The target was a Ylxp-like protein from Eubacteriales, with this sequence: MIIGSCKVYMNAPFSHSLKEKRMVVKSLIQKVRNKYNVSIAEVEDQDLHQSIVIGIVAVSTTTSHANSIVQNVVNYIEEISEADVIDSYIEII

The site on it had two chemically different sides. One was a helix and the loop leading into it, running from His16 to about Val25 and carrying the positive charges of Lys19 and Arg22. The other, mostly loop, ran from Glu42 to Ser51 and was rich in acids, including Glu44, Asp45 and Asp47.

The binder was an antibody Fv, which started as: VH: QITLKESGPTLVKPTQTLTLTCTFSGFSFTSGLVGISWIRQPPGKALEWLASIYGNDKKVNNPSLKSRLTVTKDTSKNQVVLTMTNMDPVDTATYYCARRDSSGNYFSGLDVWGQGTLVTVSS VL: DIQMTQSPSSLSTSVGDRVTITCRASQGVDNYFAWYQQKPGKAPKLLIYAASTLQSGVASRFSGSGSGTDFTFTISSLQPEDVATYFCQQHDDLPYTFGQGTKLEIK

Modelled complex:
């Protein structure tokens, strides 16, 4: 069993409140869940109104497939998100 | 067993700076999903959230007090420290530290509280 | 700031009675909403989080309902040890705010 994991760091400079940020995060998570079979959640900074940290986990049988799934999710997030992706960190186990 | 305990002075003079320490045990304080909050309760009045600090060292302060508040942590001592400047008699309250762990549920509440420490501001 | 308004401010009733306390938020707070119990001289104790989820180790006579702006806390059958002040709290937006409390006593 191979596990692909990723942490995506994002910034929402347009957000004026924690409520606004949480609406953006909720929408993003739902869109990813609708398109990909992954586990996804906000994993840090849940109480900061301009900082977003998303965790993603995929299960696969090969390292290359696990990496491909996670990379595709990160690319999708960059395309659809109102928030800016600052950095991502991928780990394959 | 998860515990939190507040310590610091119980009597402070007006204009002085208050320093309170929250000593915690029984959990890891390295994740941004775990926060320790400072909350005060004036005698007979509602609870007021002051500030929070997270395991990843991120911080949020109540905007109404933010110029007066500093919150820091010392992971090696399992401590969170609140500093509040320019104390006034209206700041007399019981001060609590409390934990929220969001790792299992984003909607989690403050599940562990310290016993609280009464701080009186009087000349 | 999101104001949390509890009703009633105090309540006196009998052992075995059903108790209902309401809390209204001045803005929607989704399910970032909790109920706490505070006995005299003690720290608050979390009873219910996510509006309706019972905290582990809390008696099943306690329950919560509602979402958005209107929330209800219920004790199905009041026990002597339930004498306390009860607070609602929102943590949907900063600053986090608490209700003013409802003091519950037994006749």

Binder residues carry H: for the heavy chain or L: for the light chain, and target residues have no prefix. Numbering is sequential along each chain and follows no antibody scheme. All structures and binding effects were computed, not measured. Each mutant was built on the best design so far, called the working design, and compared with it.

The first swap, L:Asn31Asp, changed a CDR-L1 residue that had no steady contact with the target. Predicted binding improved, and the mutant became the working design. The aspartate made no steady contact either, so the contacts did not explain the gain.

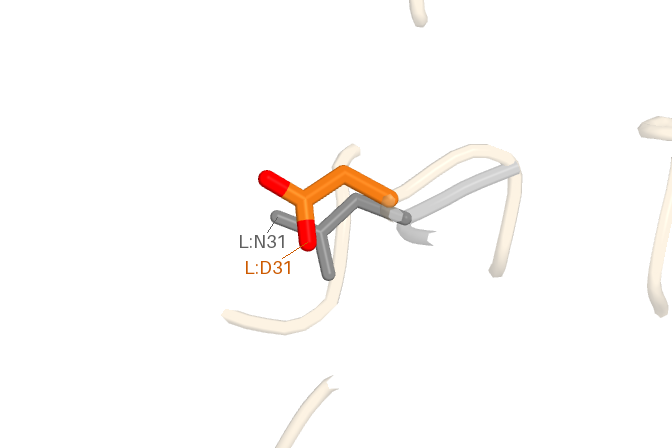
L:Asn31Asp, with the old side chain gray and the new one orange; target residues, blue in the close-ups, are too distant to appear here. These views use one predicted model apiece and draw its polar contacts as dashes; the text goes by what most predictions agree on, which may be fewer bonds.

H:Leu33Asp and H:Ser102Thr came together. The leucine, in CDR-H1, had rested against Val43, and the serine, in CDR-H3, had hydrogen-bonded to Gln46. The complex was predicted to be looser, and both swaps were dropped. The model could not place this mutant reliably. Putting an acid beside an acidic loop may have been costly, though this mutant could not separate the two effects.

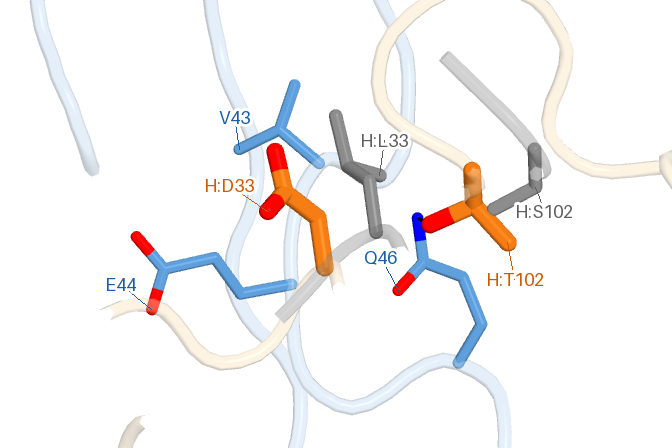
H:Leu33Asp and H:Ser102Thr, with target residues Val43, Glu44 and Gln46.

H:Tyr106Ala removed a CDR-H3 ring that had hydrogen-bonded to Glu42 and lain against Glu42 and Gln46. Computed affinity came out behind the working design, so the tyrosine stayed. Alanine only grazed Gln46 and was probably too small to cover this patch.

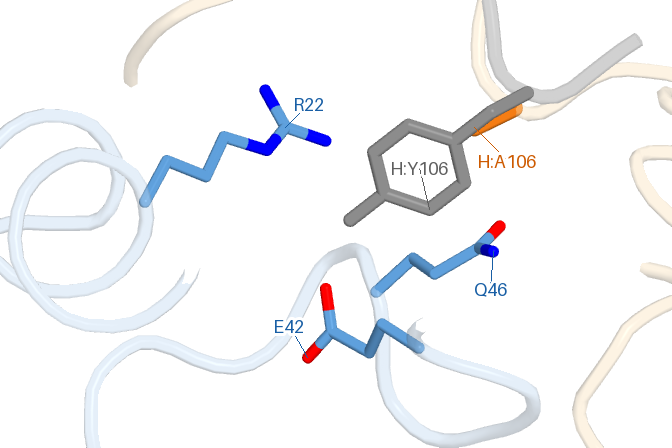
H:Tyr106Ala, with target residues Arg22, Glu42 and Gln46.

The next mutant paired H:Arg100Lys in CDR-H3 with L:Asp93Ala in CDR-L3. The arginine had formed a salt bridge with Asp47 but sat near the like charge of Arg22. The aspartate had touched Lys19 and hydrogen-bonded to the backbone of Leu18 and Lys19. The pair made the antibody a stronger binder in the model, and both swaps were kept.

H:Lys100 retained the salt bridge without crowding Arg22, and L:Ala93 settled against Ser17. The whole pose shifted: the H:Gly32 backbone gained hydrogen bonds to Glu44 and Asp45, and H:Tyr54 reached Leu48. Meanwhile H:Leu33 left Val43, L:Tyr32 left Arg22, and L:Asp30 lost a salt bridge with Lys26. Reduced repulsion may have helped, but neither swap could be credited alone.

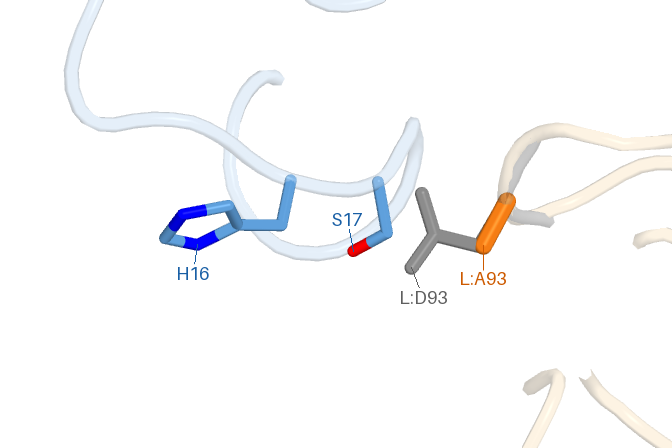
L:Asp93Ala near target residues His16 and Ser17, with the old binder laid onto the new pose.

H:Ser102Gly was combined with the reversal L:Ala93Asp. The serine now only brushed Gln46 and Asp47, while the alanine lay against Ser17. Predicted binding showed a large decrease, and the pair was discarded. No dependable pose emerged. Glycine may have loosened CDR-H3, or aspartate may have fitted the shifted interface poorly.

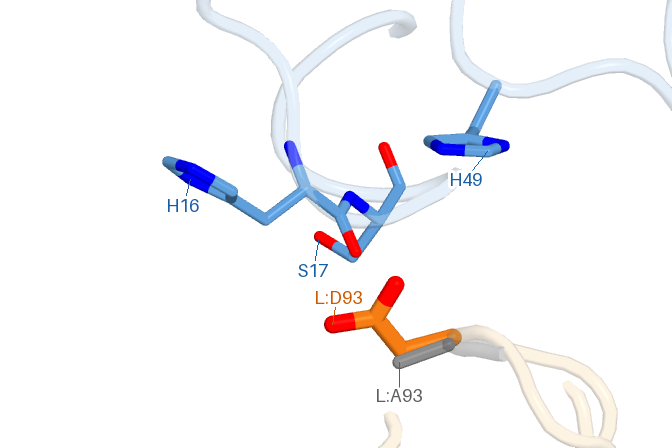
L:Ala93Asp near target residues His16, Ser17 and His49, with the mutant laid onto the earlier design's pose.

H:Ser102Thr was then tried alone, at the same light contact with Gln46 and Asp47. It was predicted to leave affinity about the same and was not adopted. Threonine pressed against Gln46 while H:Tyr106 lost its packing with Glu42, perhaps an even trade. This cast suspicion on H:Leu33Asp in the earlier pair, although the pose had since changed.

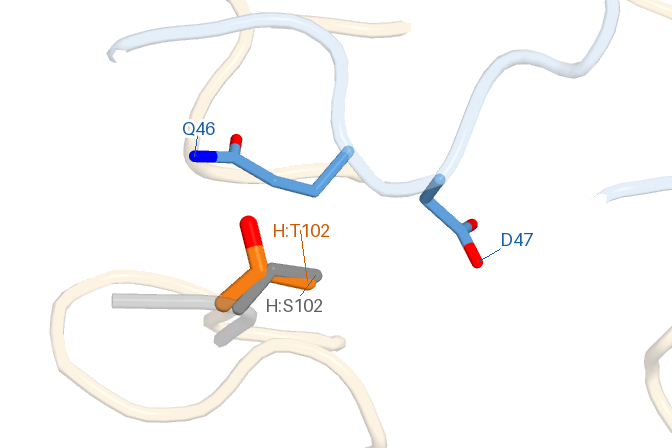
H:Ser102Thr, with target residues Gln46 and Asp47.

L:Asp92Tyr replaced a CDR-L3 aspartate that had formed a salt bridge with Lys19 and hydrogen bonds to the backbone of Leu18 and Lys19. Modelled binding deteriorated sharply, and the aspartate stayed. The mutant's pose was uncertain, but a large neutral ring probably could not replace a small acid that gripped both backbone and charge at the start of the helix.

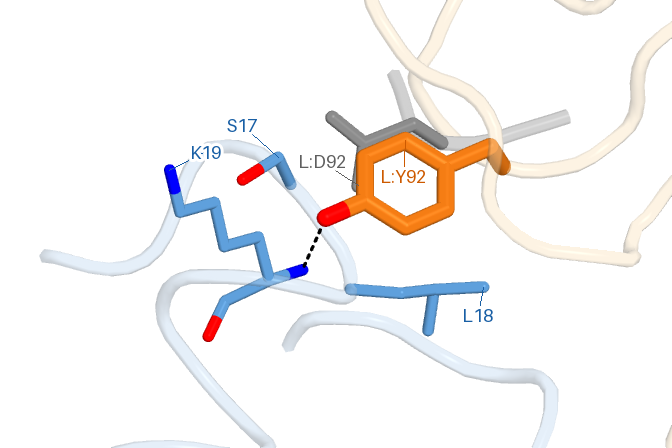
L:Asp92Tyr, with target residues Ser17, Leu18 and Lys19.

Further along CDR-L3, L:Tyr96Arg changed a residue that by now scarcely reached Asp47. The predicted complex was tighter, and the swap joined the working design. Arginine formed a salt bridge with Asp47 and a hydrogen bond to its backbone, while L:Ala93 eased away from Ser17. A long, positive side chain apparently suited this acid, even with H:Lys100 already paired to it.

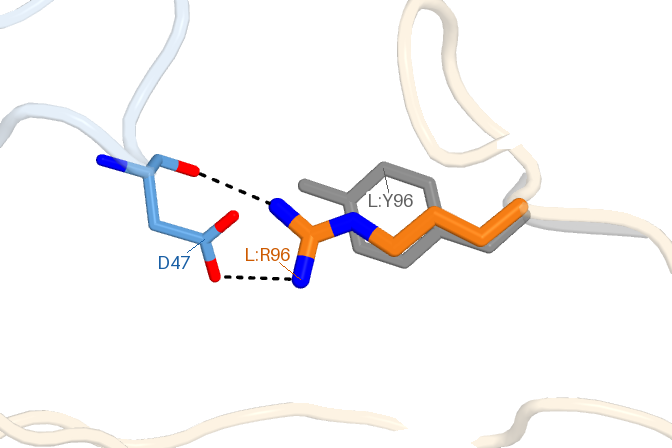
L:Tyr96Arg, with target residue Asp47.

L:Asp92Trp returned to the aspartate holding Leu18 and Lys19. Computed affinity came out far behind, and the swap was rejected. The model found no convincing placement. Like tyrosine, tryptophan added bulk and removed the charge, and either change could have disrupted the fit.

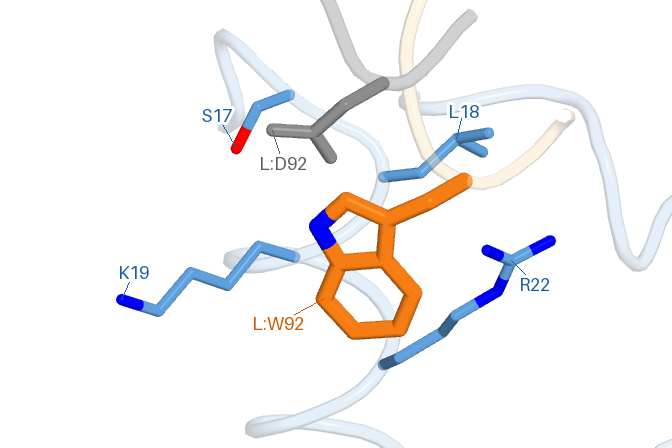
L:Asp92Trp, with target residues Ser17, Leu18, Lys19 and Arg22.

H:Ser31Gln in CDR-H1 came with H:Asn56Asp in CDR-H2. The serine had skimmed Glu44, and the asparagine had hydrogen-bonded to Asp45. Together they rendered the binder weaker in the prediction, and neither was kept. Glutamine still only skimmed Glu44, but the new aspartate sat near both Glu44 and Asp45, making repulsion a plausible cause, though it was not tested alone. H:Val60 gained contact with Leu48, while H:Leu33 lost its contact with Glu44 and H:Tyr54 its bond to the Asp47 backbone.

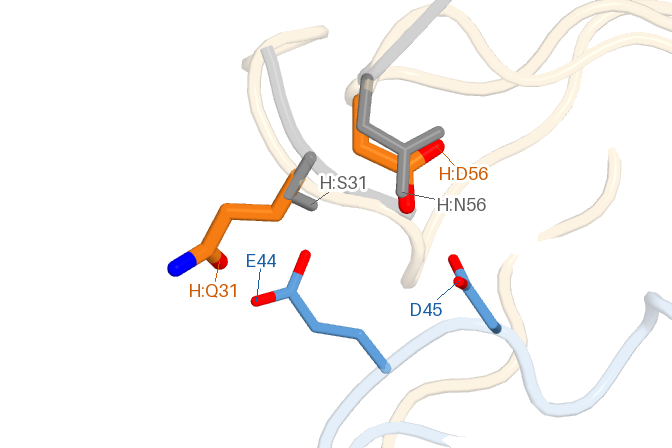
H:Asn56Asp and H:Ser31Gln, with target residues Glu44 and Asp45.

L:Leu94Ile reshaped a CDR-L3 side chain that had leaned on His49. There was essentially no change in predicted binding, so leucine remained. Isoleucine made the same contact, suggesting that either branching pattern fitted.

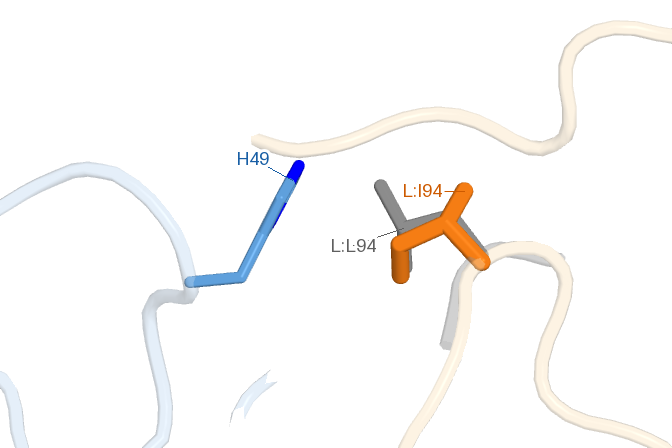
L:Leu94Ile, with target residue His49.

L:Asp92Glu and L:Ala93Asp altered two neighbours: the aspartate bound to Leu18 and Lys19, and the alanine just within reach of His16 and Ser17. The pair was predicted to reduce affinity greatly and was set aside. Glutamate kept some backbone bonds and added a hydrogen bond to Ser17, but lacked the Lys19 salt bridge. L:Asp93 lay against Ser17. L:Gly28 and L:Tyr32 also let go of Lys19, and H:Tyr54 of the Asp47 backbone. The longer acid may have upset the fit around Lys19, though L:Ala93Asp could have shared the blame.

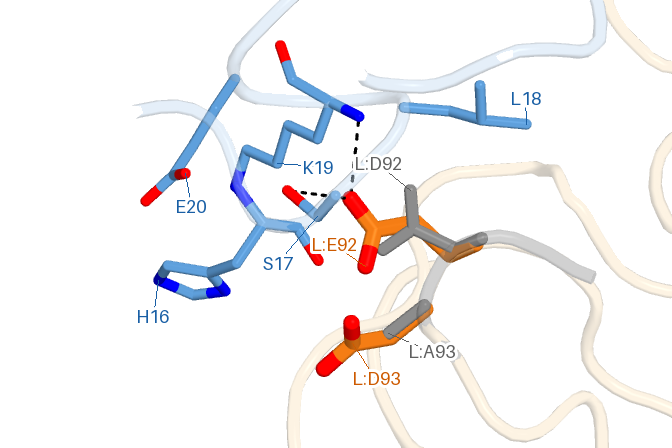
L:Asp92Glu and L:Ala93Asp, with target residues His16 through Glu20.

H:Lys58Glu reversed a charge in CDR-H2. The lysine had formed a salt bridge with Asp45, rested on Leu48 and hydrogen-bonded to Ser51. Predicted binding fell steeply, and lysine was retained. Glutamate still touched Leu48 but faced Asp45 with a like charge. H:Leu33 lost Glu44, and H:Tyr54 lost the Asp47 backbone. Turning attraction into repulsion probably unsettled the hold on the acidic loop.

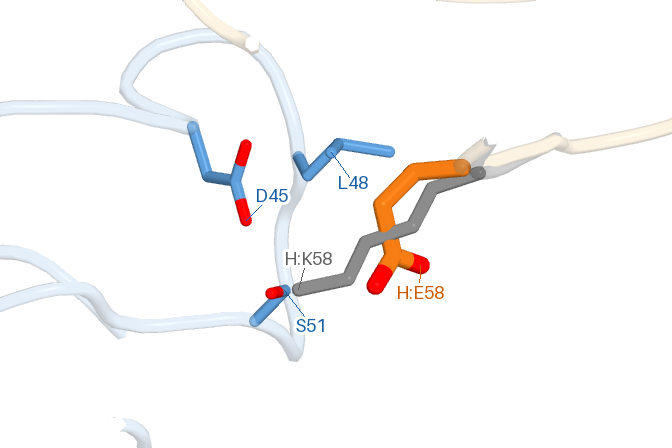
H:Lys58Glu, with target residues Asp45, Leu48 and Ser51.

H:Tyr54Glu and H:Lys100Phe changed two partners of Asp47. The CDR-H2 tyrosine had hydrogen-bonded to its side chain and backbone while covering Leu48, and the lysine had supplied a salt bridge. The modelled complex was far looser, and both swaps were dropped. Glutamate landed near Asp45, and phenylalanine touched Asp47 without balancing its charge. H:Tyr106 lost Glu42 and H:Leu33 lost Glu44. New bonds from H:Asn56 to Glu44, and from L:Asp31 and L:Tyr32 to Arg22, apparently could not offset the poorer charge match.

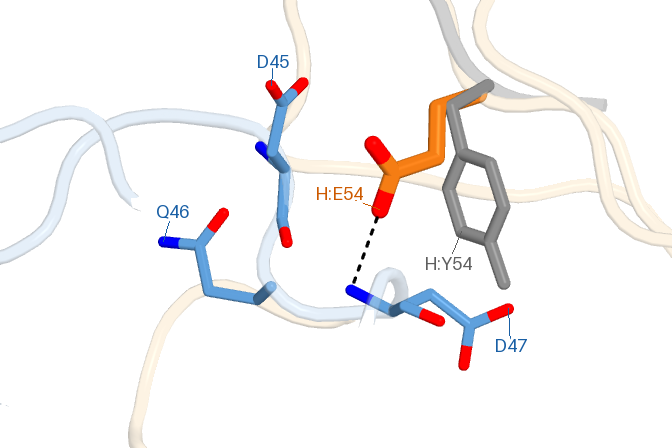
H:Tyr54Glu near target residues Asp45, Gln46 and Asp47, with the old binder laid onto the new pose.

H:Phe107Tyr added a hydroxyl to a CDR-H3 ring that had lain against Arg22. Computed affinity came out about even, and phenylalanine stayed. Tyrosine kept the packing and hydrogen-bonded to Arg22, which L:Asp31 and L:Tyr32 also engaged. However, H:Tyr106 left Arg22 and H:Tyr54 lost the Asp47 backbone, so gains and losses may have cancelled.

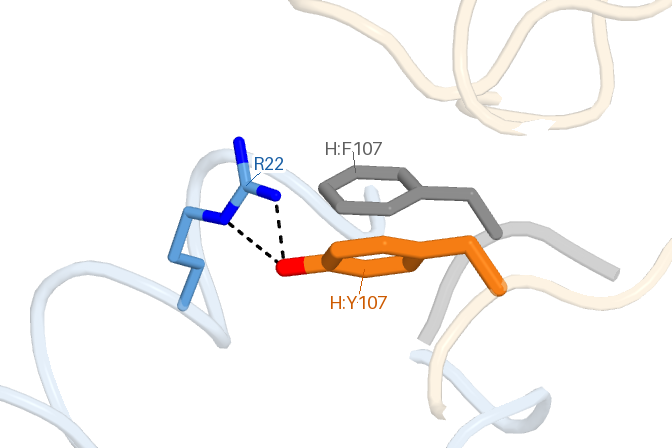
H:Phe107Tyr, with target residue Arg22.

H:Tyr106Lys replaced the ring that now spanned Arg22, Glu42 and Gln46 and hydrogen-bonded to Glu42. It left the binder neither clearly stronger nor weaker in the model and was not carried forward. Lysine found no steady contact and H:Tyr54 lost its backbone bond, but L:Asp31 and L:Tyr32 picked up Arg22. That may have compensated, although the contacts did not fully explain why lysine was tolerated when alanine, in an earlier design, was not.

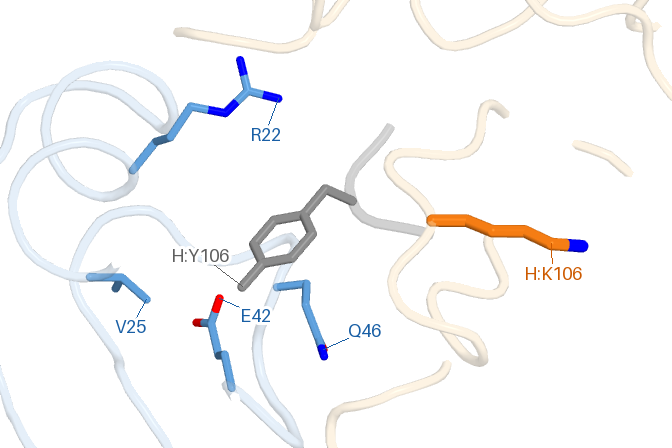
H:Tyr106Lys, with target residues Arg22, Val25, Glu42 and Gln46.

The best design overall carried L:Asn31Asp, H:Arg100Lys, L:Asp93Ala and L:Tyr96Arg. It was predicted to bind far better than the start, with a confidently modelled interface. Its sequence was: VH: QITLKESGPTLVKPTQTLTLTCTFSGFSFTSGLVGISWIRQPPGKALEWLASIYGNDKKVNNPSLKSRLTVTKDTSKNQVVLTMTNMDPVDTATYYCARKDSSGNYFSGLDVWGQGTLVTVSS VL: DIQMTQSPSSLSTSVGDRVTITCRASQGVDDYFAWYQQKPGKAPKLLIYAASTLQSGVASRFSGSGSGTDFTFTISSLQPEDVATYFCQQHDALPRTFGQGTKLEIK

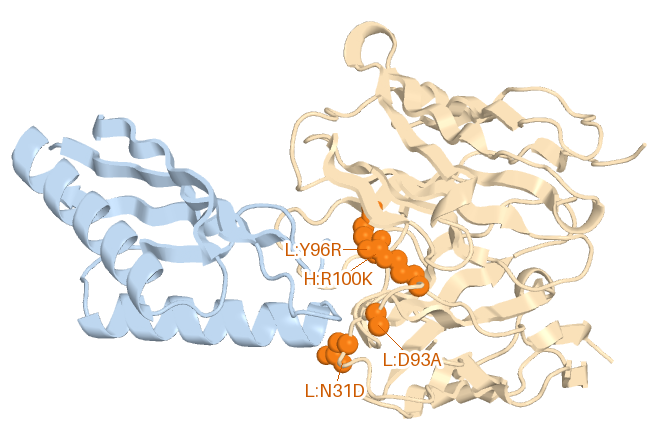
The whole final complex, with the target pale blue, the binder pale orange and the side chains that differ from the start as orange spheres.

The predictions favored a binder that met each side of the site with the opposite charge. On the acidic loop, that meant H:Lys58 at Asp45 and both H:Lys100 and L:Arg96 at Asp47, supported by neutral hydrogen-bonding side chains at H:Tyr54 and H:Asn56. On the helix, it meant the short acid L:Asp92 at Lys19, with a small, neutral L:Ala93 beside it, although that neighbour was never tested alone. Aspartate was also preferred at L:31, for unclear reasons.

Conservative swaps were tolerated at L:94, H:102 and H:107, and H:106 accepted a long lysine, though alanine fared worse. The predictions argued against bulky rings at L:92, and possibly against even a longer acid there. They also argued against new acids facing the acidic loop, since every mutant that placed one at H:33, H:54, H:56 or H:58 was expected to bind less well.